Q: The starting design is a 94-residue minibinder against an HTH LytTR-type domain-containing protein from Bacillales.

Target sequence: MRLIASQSYLTVTRVIKWNKQHYITNEHELYLYEEKIVTKMEQFLIEDVYDITYRPFSTEFGFLYLHTNRGVFPFRTKNKPYQFIEEYKGLRKNNE

Starting binder: SEESKEAVTELYRLLGTTFAYLVGSLFLLRKGASAAKLRGHYERLQRMFATFQEAAVRDAPLVSAEEARKLSEEAAELEAGIARFGRKVAAVEQ

Predicted starting complex, target first:
């Protein structure tokens, strides 16, 4: 199975230590293959992903959205994911 | 503060996810999806927006006046868009 593109995304966990709140940031990858997109939590068949969009909220981050048959899945990104989206769009055109 | 930054980020995540779902719902409308499917989308949009509103109320102390204003402007736009989509769904059902 050939990796076409990847895009990093972040998750943030709030923990309480010594009676104070701390935030832990973990980095993960979205992987684009010909037939699927793989996330930390699950996989999506390409045919079940209807679109990928991006909405920035600051100069430093935004959200990538997978539009799927199971709904919309948001992924917090630190960089603009235009290359990942462009590769996805190329893949969809070829699979039409 | 980090707590405030994360609260604002979560509010934008909820708001942005609802916006994305609305865009997808409008696409399905243009493709001629069934009235039943469109109705389901509208009902989910209403629940997603309510979830955002509840979070915004809960986290209001963590949000600056400037960020609250920006969020409110986007929320009003989203609410109006959902209402317009709902009217289109009702028209399809007739």

How does it sit on the target?

A: The structures and binding effects described here are all computed, and none is measured. The binder lays its first helix across the target's strands. At one end, binder Glu6 forms a salt bridge with target Arg76. Further along, binder Thr9 and Arg13 meet target Phe63, and binder Thr17, Ala20 and Tyr21 gather around target Val72. Each variant is compared with the parent, meaning the best design so far.

Q: What does T17K do in the first helix?

A: It brings a large predicted loss. Binder Thr17 rests against target Val72 and makes a backbone hydrogen bond with target Tyr65. With lysine, no reliable complex is modelled, perhaps because a long, charged side chain cannot fit where threonine sits.

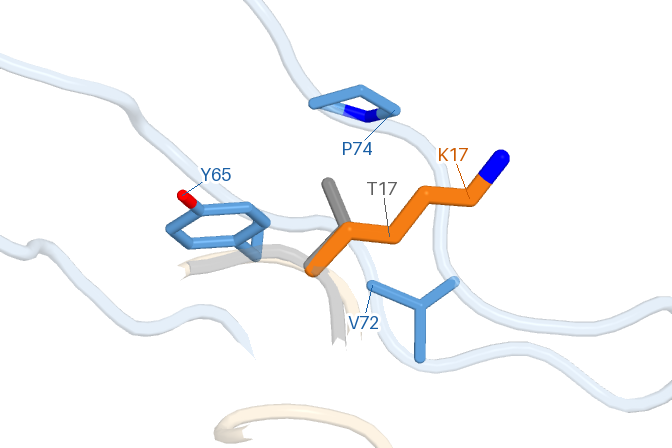
T17K laid onto the parent's pose, with the old side chain in gray, the new one in orange and target Tyr65, Val72 and Pro74 in blue. The close-ups each come from a single predicted structure, whose polar contacts are dashed; only those that persist from model to model count as bonds in the text.

Q: And F19R, two residues along?

A: Predicted binding is weaker. The ring of binder Phe19 lies against target Arg55, whereas the variant cannot be placed with confidence. A likely reason is that arginine replaces an aromatic partner for that positive side chain with a repelling charge.

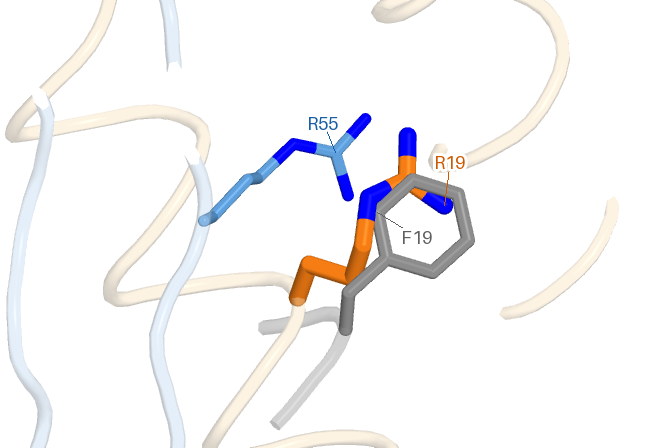
F19R beside target Arg55.

Q: How does R44K fare in the second helix?

A: The prediction hardly moves, so the parent stays. Binder Arg44 only grazes target Arg70, and lysine makes no lasting contact, so there seems to be little at stake here.

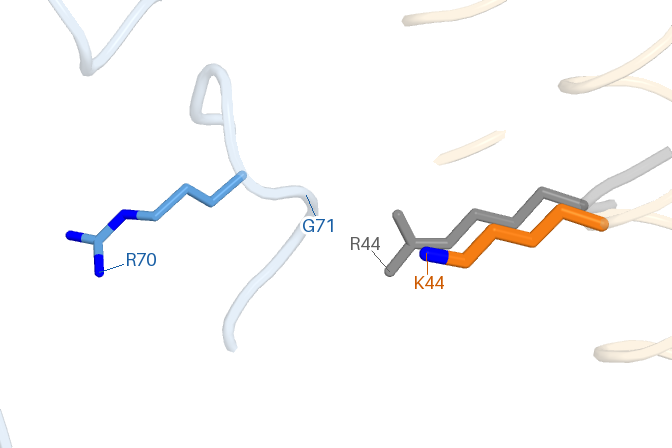
R44K with target Arg70 and Gly71.

Q: Back in the first helix, what about A20R?

A: This variant is predicted to bind far more weakly. Binder Ala20 nestles against target Tyr65 and Val72, and arginine leaves the binding arrangement uncertain. Its bulk, its positive charge near target Arg55, or both could be responsible.

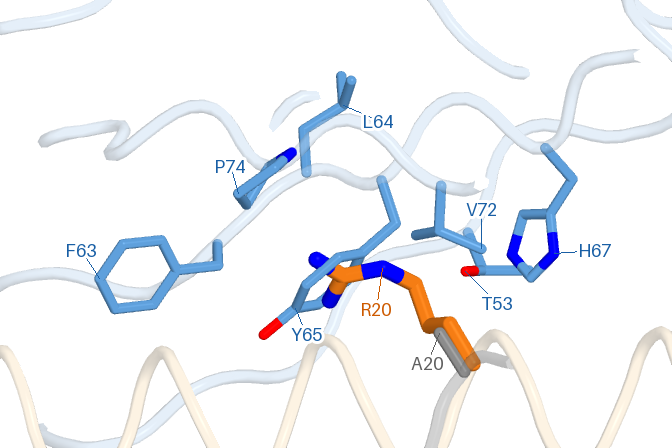
A20R laid onto the parent's pose, among target Thr53, Phe63, Leu64, Tyr65, His67, Val72 and Pro74.

Q: What happens with R13G?

A: It is computed to be unfavorable. Binder Arg13 leans on target Phe63 and Pro74, while the glycine variant has no dependable placement. Glycine removes the side chain and tends to loosen a helix, and either effect might explain the loss.

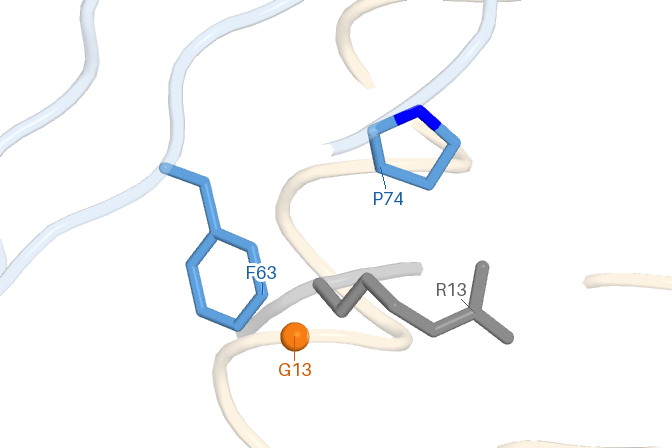
R13G near target Phe63 and Pro74.

Q: And A20E?

A: The predicted gain is large, and this variant becomes the parent. Binder Glu20 keeps alanine's contacts with target Tyr65 and Val72, adds hydrogen bonds to target Thr53 and His67, and forms a salt bridge with target Arg55. Binder Glu74 gives up its own bridge to that arginine. Since glutamate helps where arginine hurts, the site appears to have room for a longer side chain if its chemistry complements these polar and positive groups.

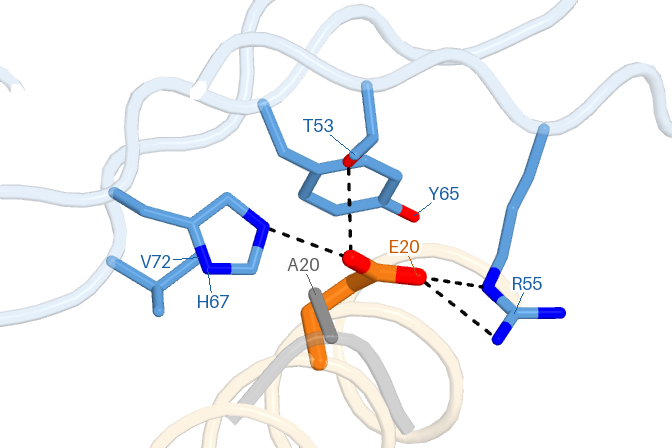
A20E among target Thr53, Arg55, Tyr65, His67 and Val72.

Q: With Glu20 in the binder, how does Y12W compare?

A: Predicted binding is much weaker. Binder Tyr12 sits against target Phe57, and so does tryptophan, so the contacts do not explain the drop. The larger ring may simply fit less well.

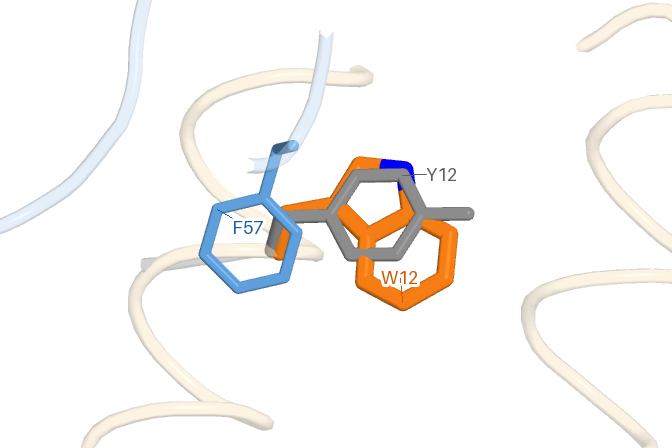
Y12W beside target Phe57.

Q: What does Y21F change?

A: Very little in predicted binding, and it is not kept. Binder Tyr21 touches target Val72; phenylalanine does the same and also reaches target Gly71. This suggests that the tyrosine hydroxyl is dispensable.

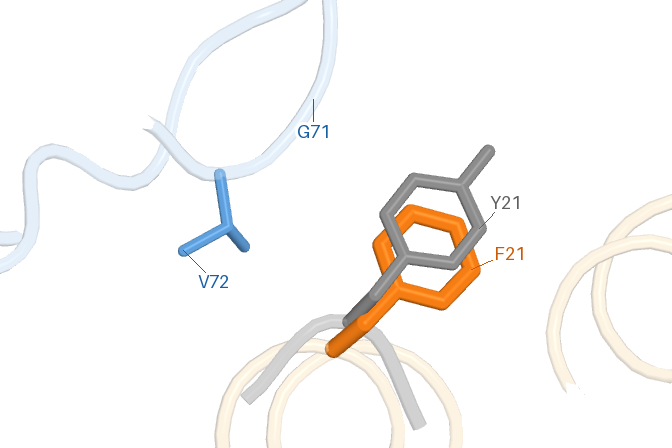
Y21F with target Gly71 and Val72.

Q: What about E3Y, in the binder's opening loop?

A: The variant is predicted to bind more tightly and becomes the parent. Binder Glu3 rests on target Tyr23, yet tyrosine holds no consistent contact. Elsewhere, binder Thr17 picks up target Pro74, binder Glu6 loses its salt bridge with target Arg76, and binder Arg58 comes near the like charge of target Arg14. These mixed shifts offer no clear reason for the gain.

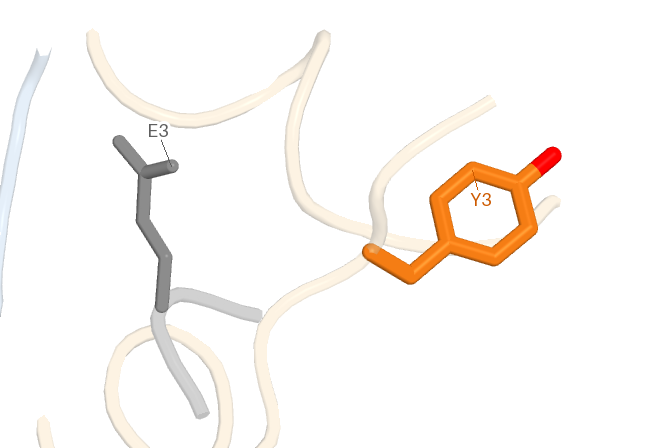
E3Y with the old binder laid onto the new pose, and no target residue close enough to be drawn.

Q: How does T9D do in the first helix?

A: It is computed to be strongly unfavorable. In this parent, binder Thr9 contacts target Phe61 and Arg76. Aspartate keeps both and even adds a salt bridge to the arginine. Plausibly, stripping water from a charge beside an aromatic ring costs more than the bridge returns.

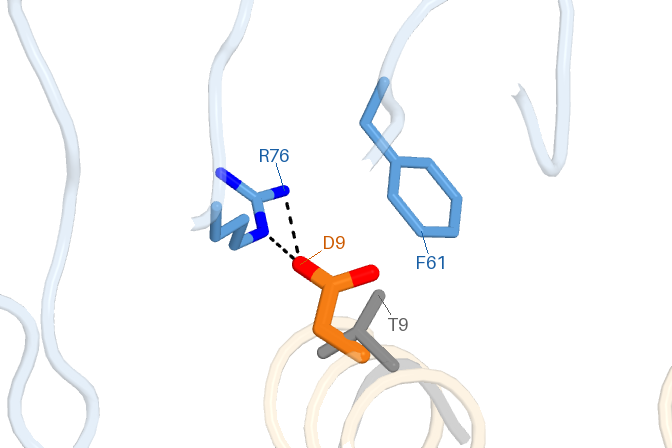
T9D with target Phe61 and Arg76.

Q: And G24L, further down that helix?

A: Predicted binding is stronger, so the substitution is carried forward. Binder Gly24 has no stable contact, whereas leucine reaches target Tyr50, Gly71 and Val72, probably covering surface that glycine leaves bare. The rest of the helix adjusts too. Binder Glu6 regains its bridge to target Arg76, and binder Glu20 settles back against target Arg55 and Val72, while binder Glu6, Tyr12 and Thr17 lose touch with target Val12, Phe61 and Val72, respectively.

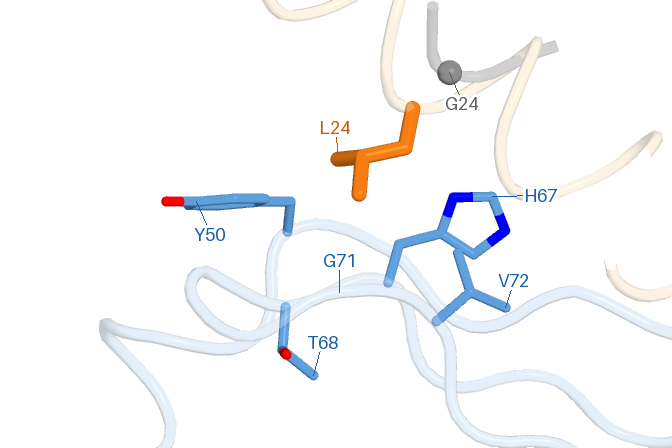
G24L among target Tyr50, His67, Thr68, Gly71 and Val72.

Q: What is the effect of E6I?

A: It is computed to be about neutral, and the parent stands. Isoleucine preserves binder Glu6's contact with target Tyr23 but cannot form its salt bridge with target Arg76. Either that bridge is worth little or nonpolar contact makes up for it.

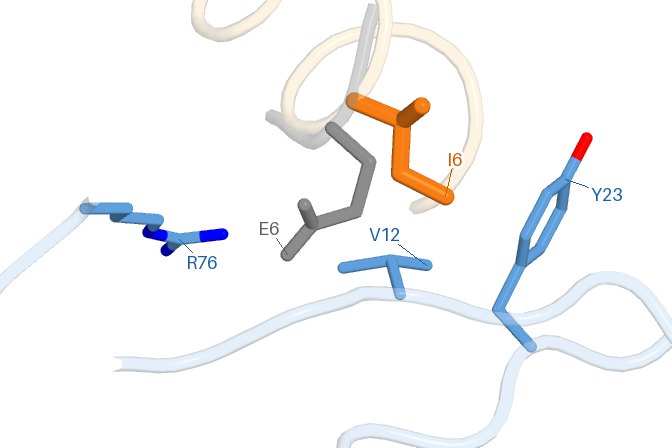
E6I near target Val12, Tyr23 and Arg76.

Q: How about F19W?

A: Predicted binding is essentially unchanged, so binder Phe19 stays. Both rings lie against target Arg55. Taken with the loss for arginine, this points to a preference for an aromatic face, with some freedom in its size.

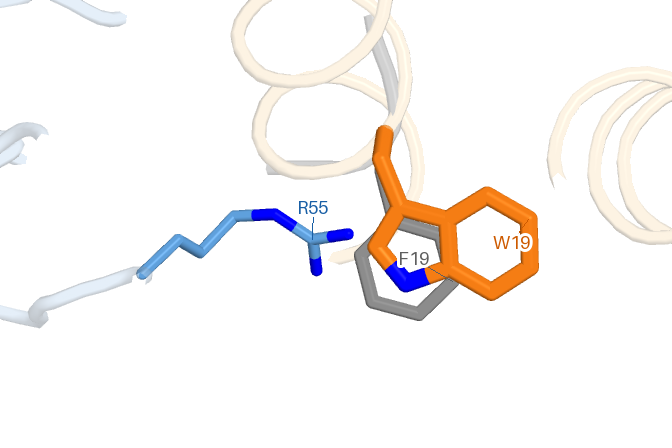
F19W beside target Arg55.

Q: What does T9V do?

A: It gives a predicted gain and makes a new parent. Binder Thr9 by now touches target Phe61, Phe63 and Arg76, and valine keeps those partners, while binder Tyr12 recovers its contact with target Phe61. Valine has nearly the shape of threonine, with a methyl in place of the hydroxyl. Together with the result for aspartate, that suggests this aromatic patch prefers a nonpolar neighbor.

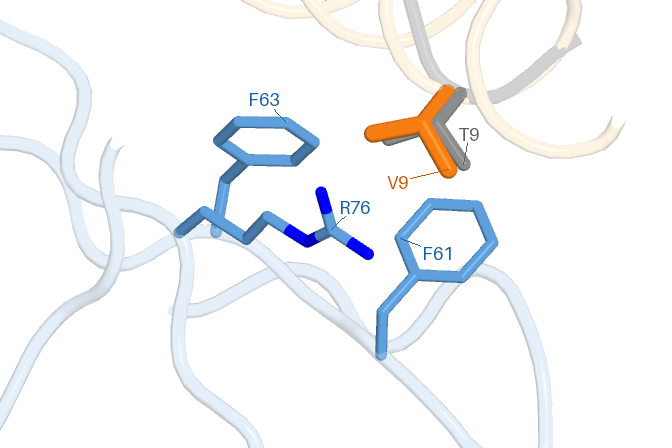
T9V with target Phe61, Phe63 and Arg76.

Q: And K5E, at the start of the first helix?

A: There is no appreciable predicted change, and it is not adopted. Binder Lys5 forms a salt bridge with target Glu60, while glutamate finds no regular partner. The pair may contribute little, as is common for charges at the rim of an interface.

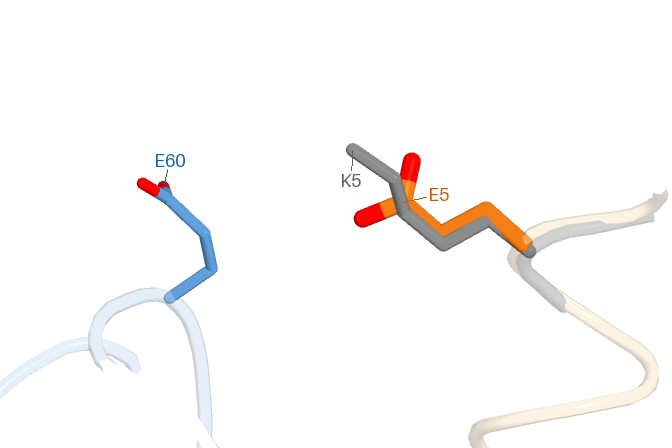
K5E near target Glu60.

Q: How does R13E compare?

A: It is predicted to bind about as well as the parent, which is retained. Binder Arg13 and its glutamate replacement both lean on target Phe63. Since reversing the charge is tolerated here while glycine hurts an earlier parent, the side chain's carbon stem or its support of the helix probably matters more than its charge.

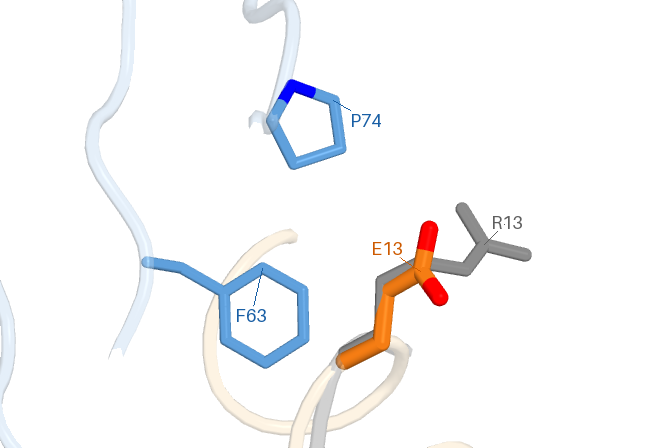
R13E with target Phe63 and Pro74.

Q: What about S4G, in the opening loop?

A: Predicted binding stays level, and the parent is unchanged. Binder Ser4 just brushes target Tyr23, and glycine makes no persistent contact. Binder Glu2 and Tyr3 now meet target Tyr23, with Tyr3 also reaching target Gln21, but these added loop contacts bring no evident benefit.

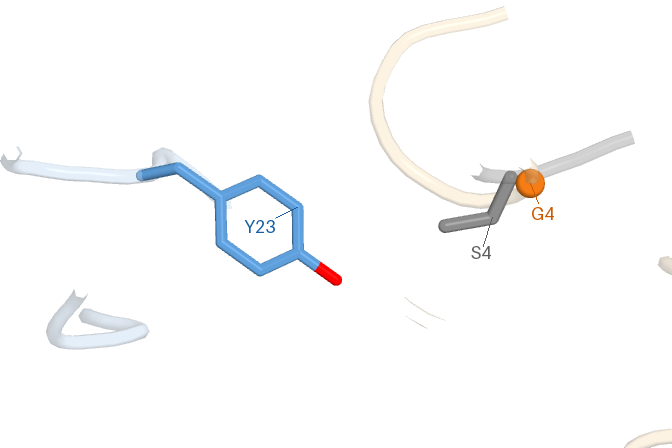
S4G near target Tyr23.

Q: Which design comes out best overall?

A: The one carrying E3Y/T9V/A20E/G24L. It is predicted to bind far more tightly than the starting design, and its interface is modelled with confidence.

Its sequence: SEYSKEAVVELYRLLGTTFEYLVLSLFLLRKGASAAKLRGHYERLQRMFATFQEAAVRDAPLVSAEEARKLSEEAAELEAGIARFGRKVAAVEQ

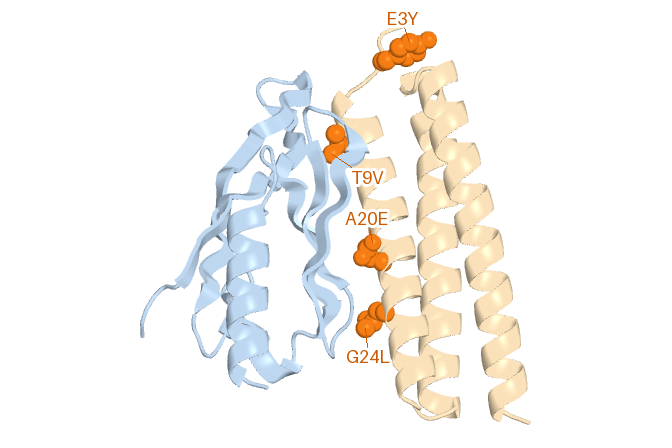
The whole final complex, with the target in pale blue, the binder in pale orange and the side chains of E3Y/T9V/A20E/G24L as orange spheres.

Q: So what does this target want from a binder?

A: The predictions favor a helix laid across its strands, with glutamate at binder position 20 to engage target Thr53, Arg55 and His67. On either side they favor nonpolar side chains: a compact valine at binder position 9 against target Phe61 and Phe63, and leucine at binder position 24 against target Tyr50 and Val72. Aromatic rings suit binder positions 12, 19 and 21, which face target Phe57, Arg55 and Val72, respectively. Tyrosine is also preferred to glutamate at binder position 3, for reasons the contacts leave open.

The salt bridges from binder positions 5 and 6 appear optional, and position 13 accepts either charge. What the predictions advise against in the binder is aspartate at 9, tryptophan at 12, glycine at 13, and long, positively charged side chains at 17, 19 or 20, the stretch that faces target Arg55 and Tyr65.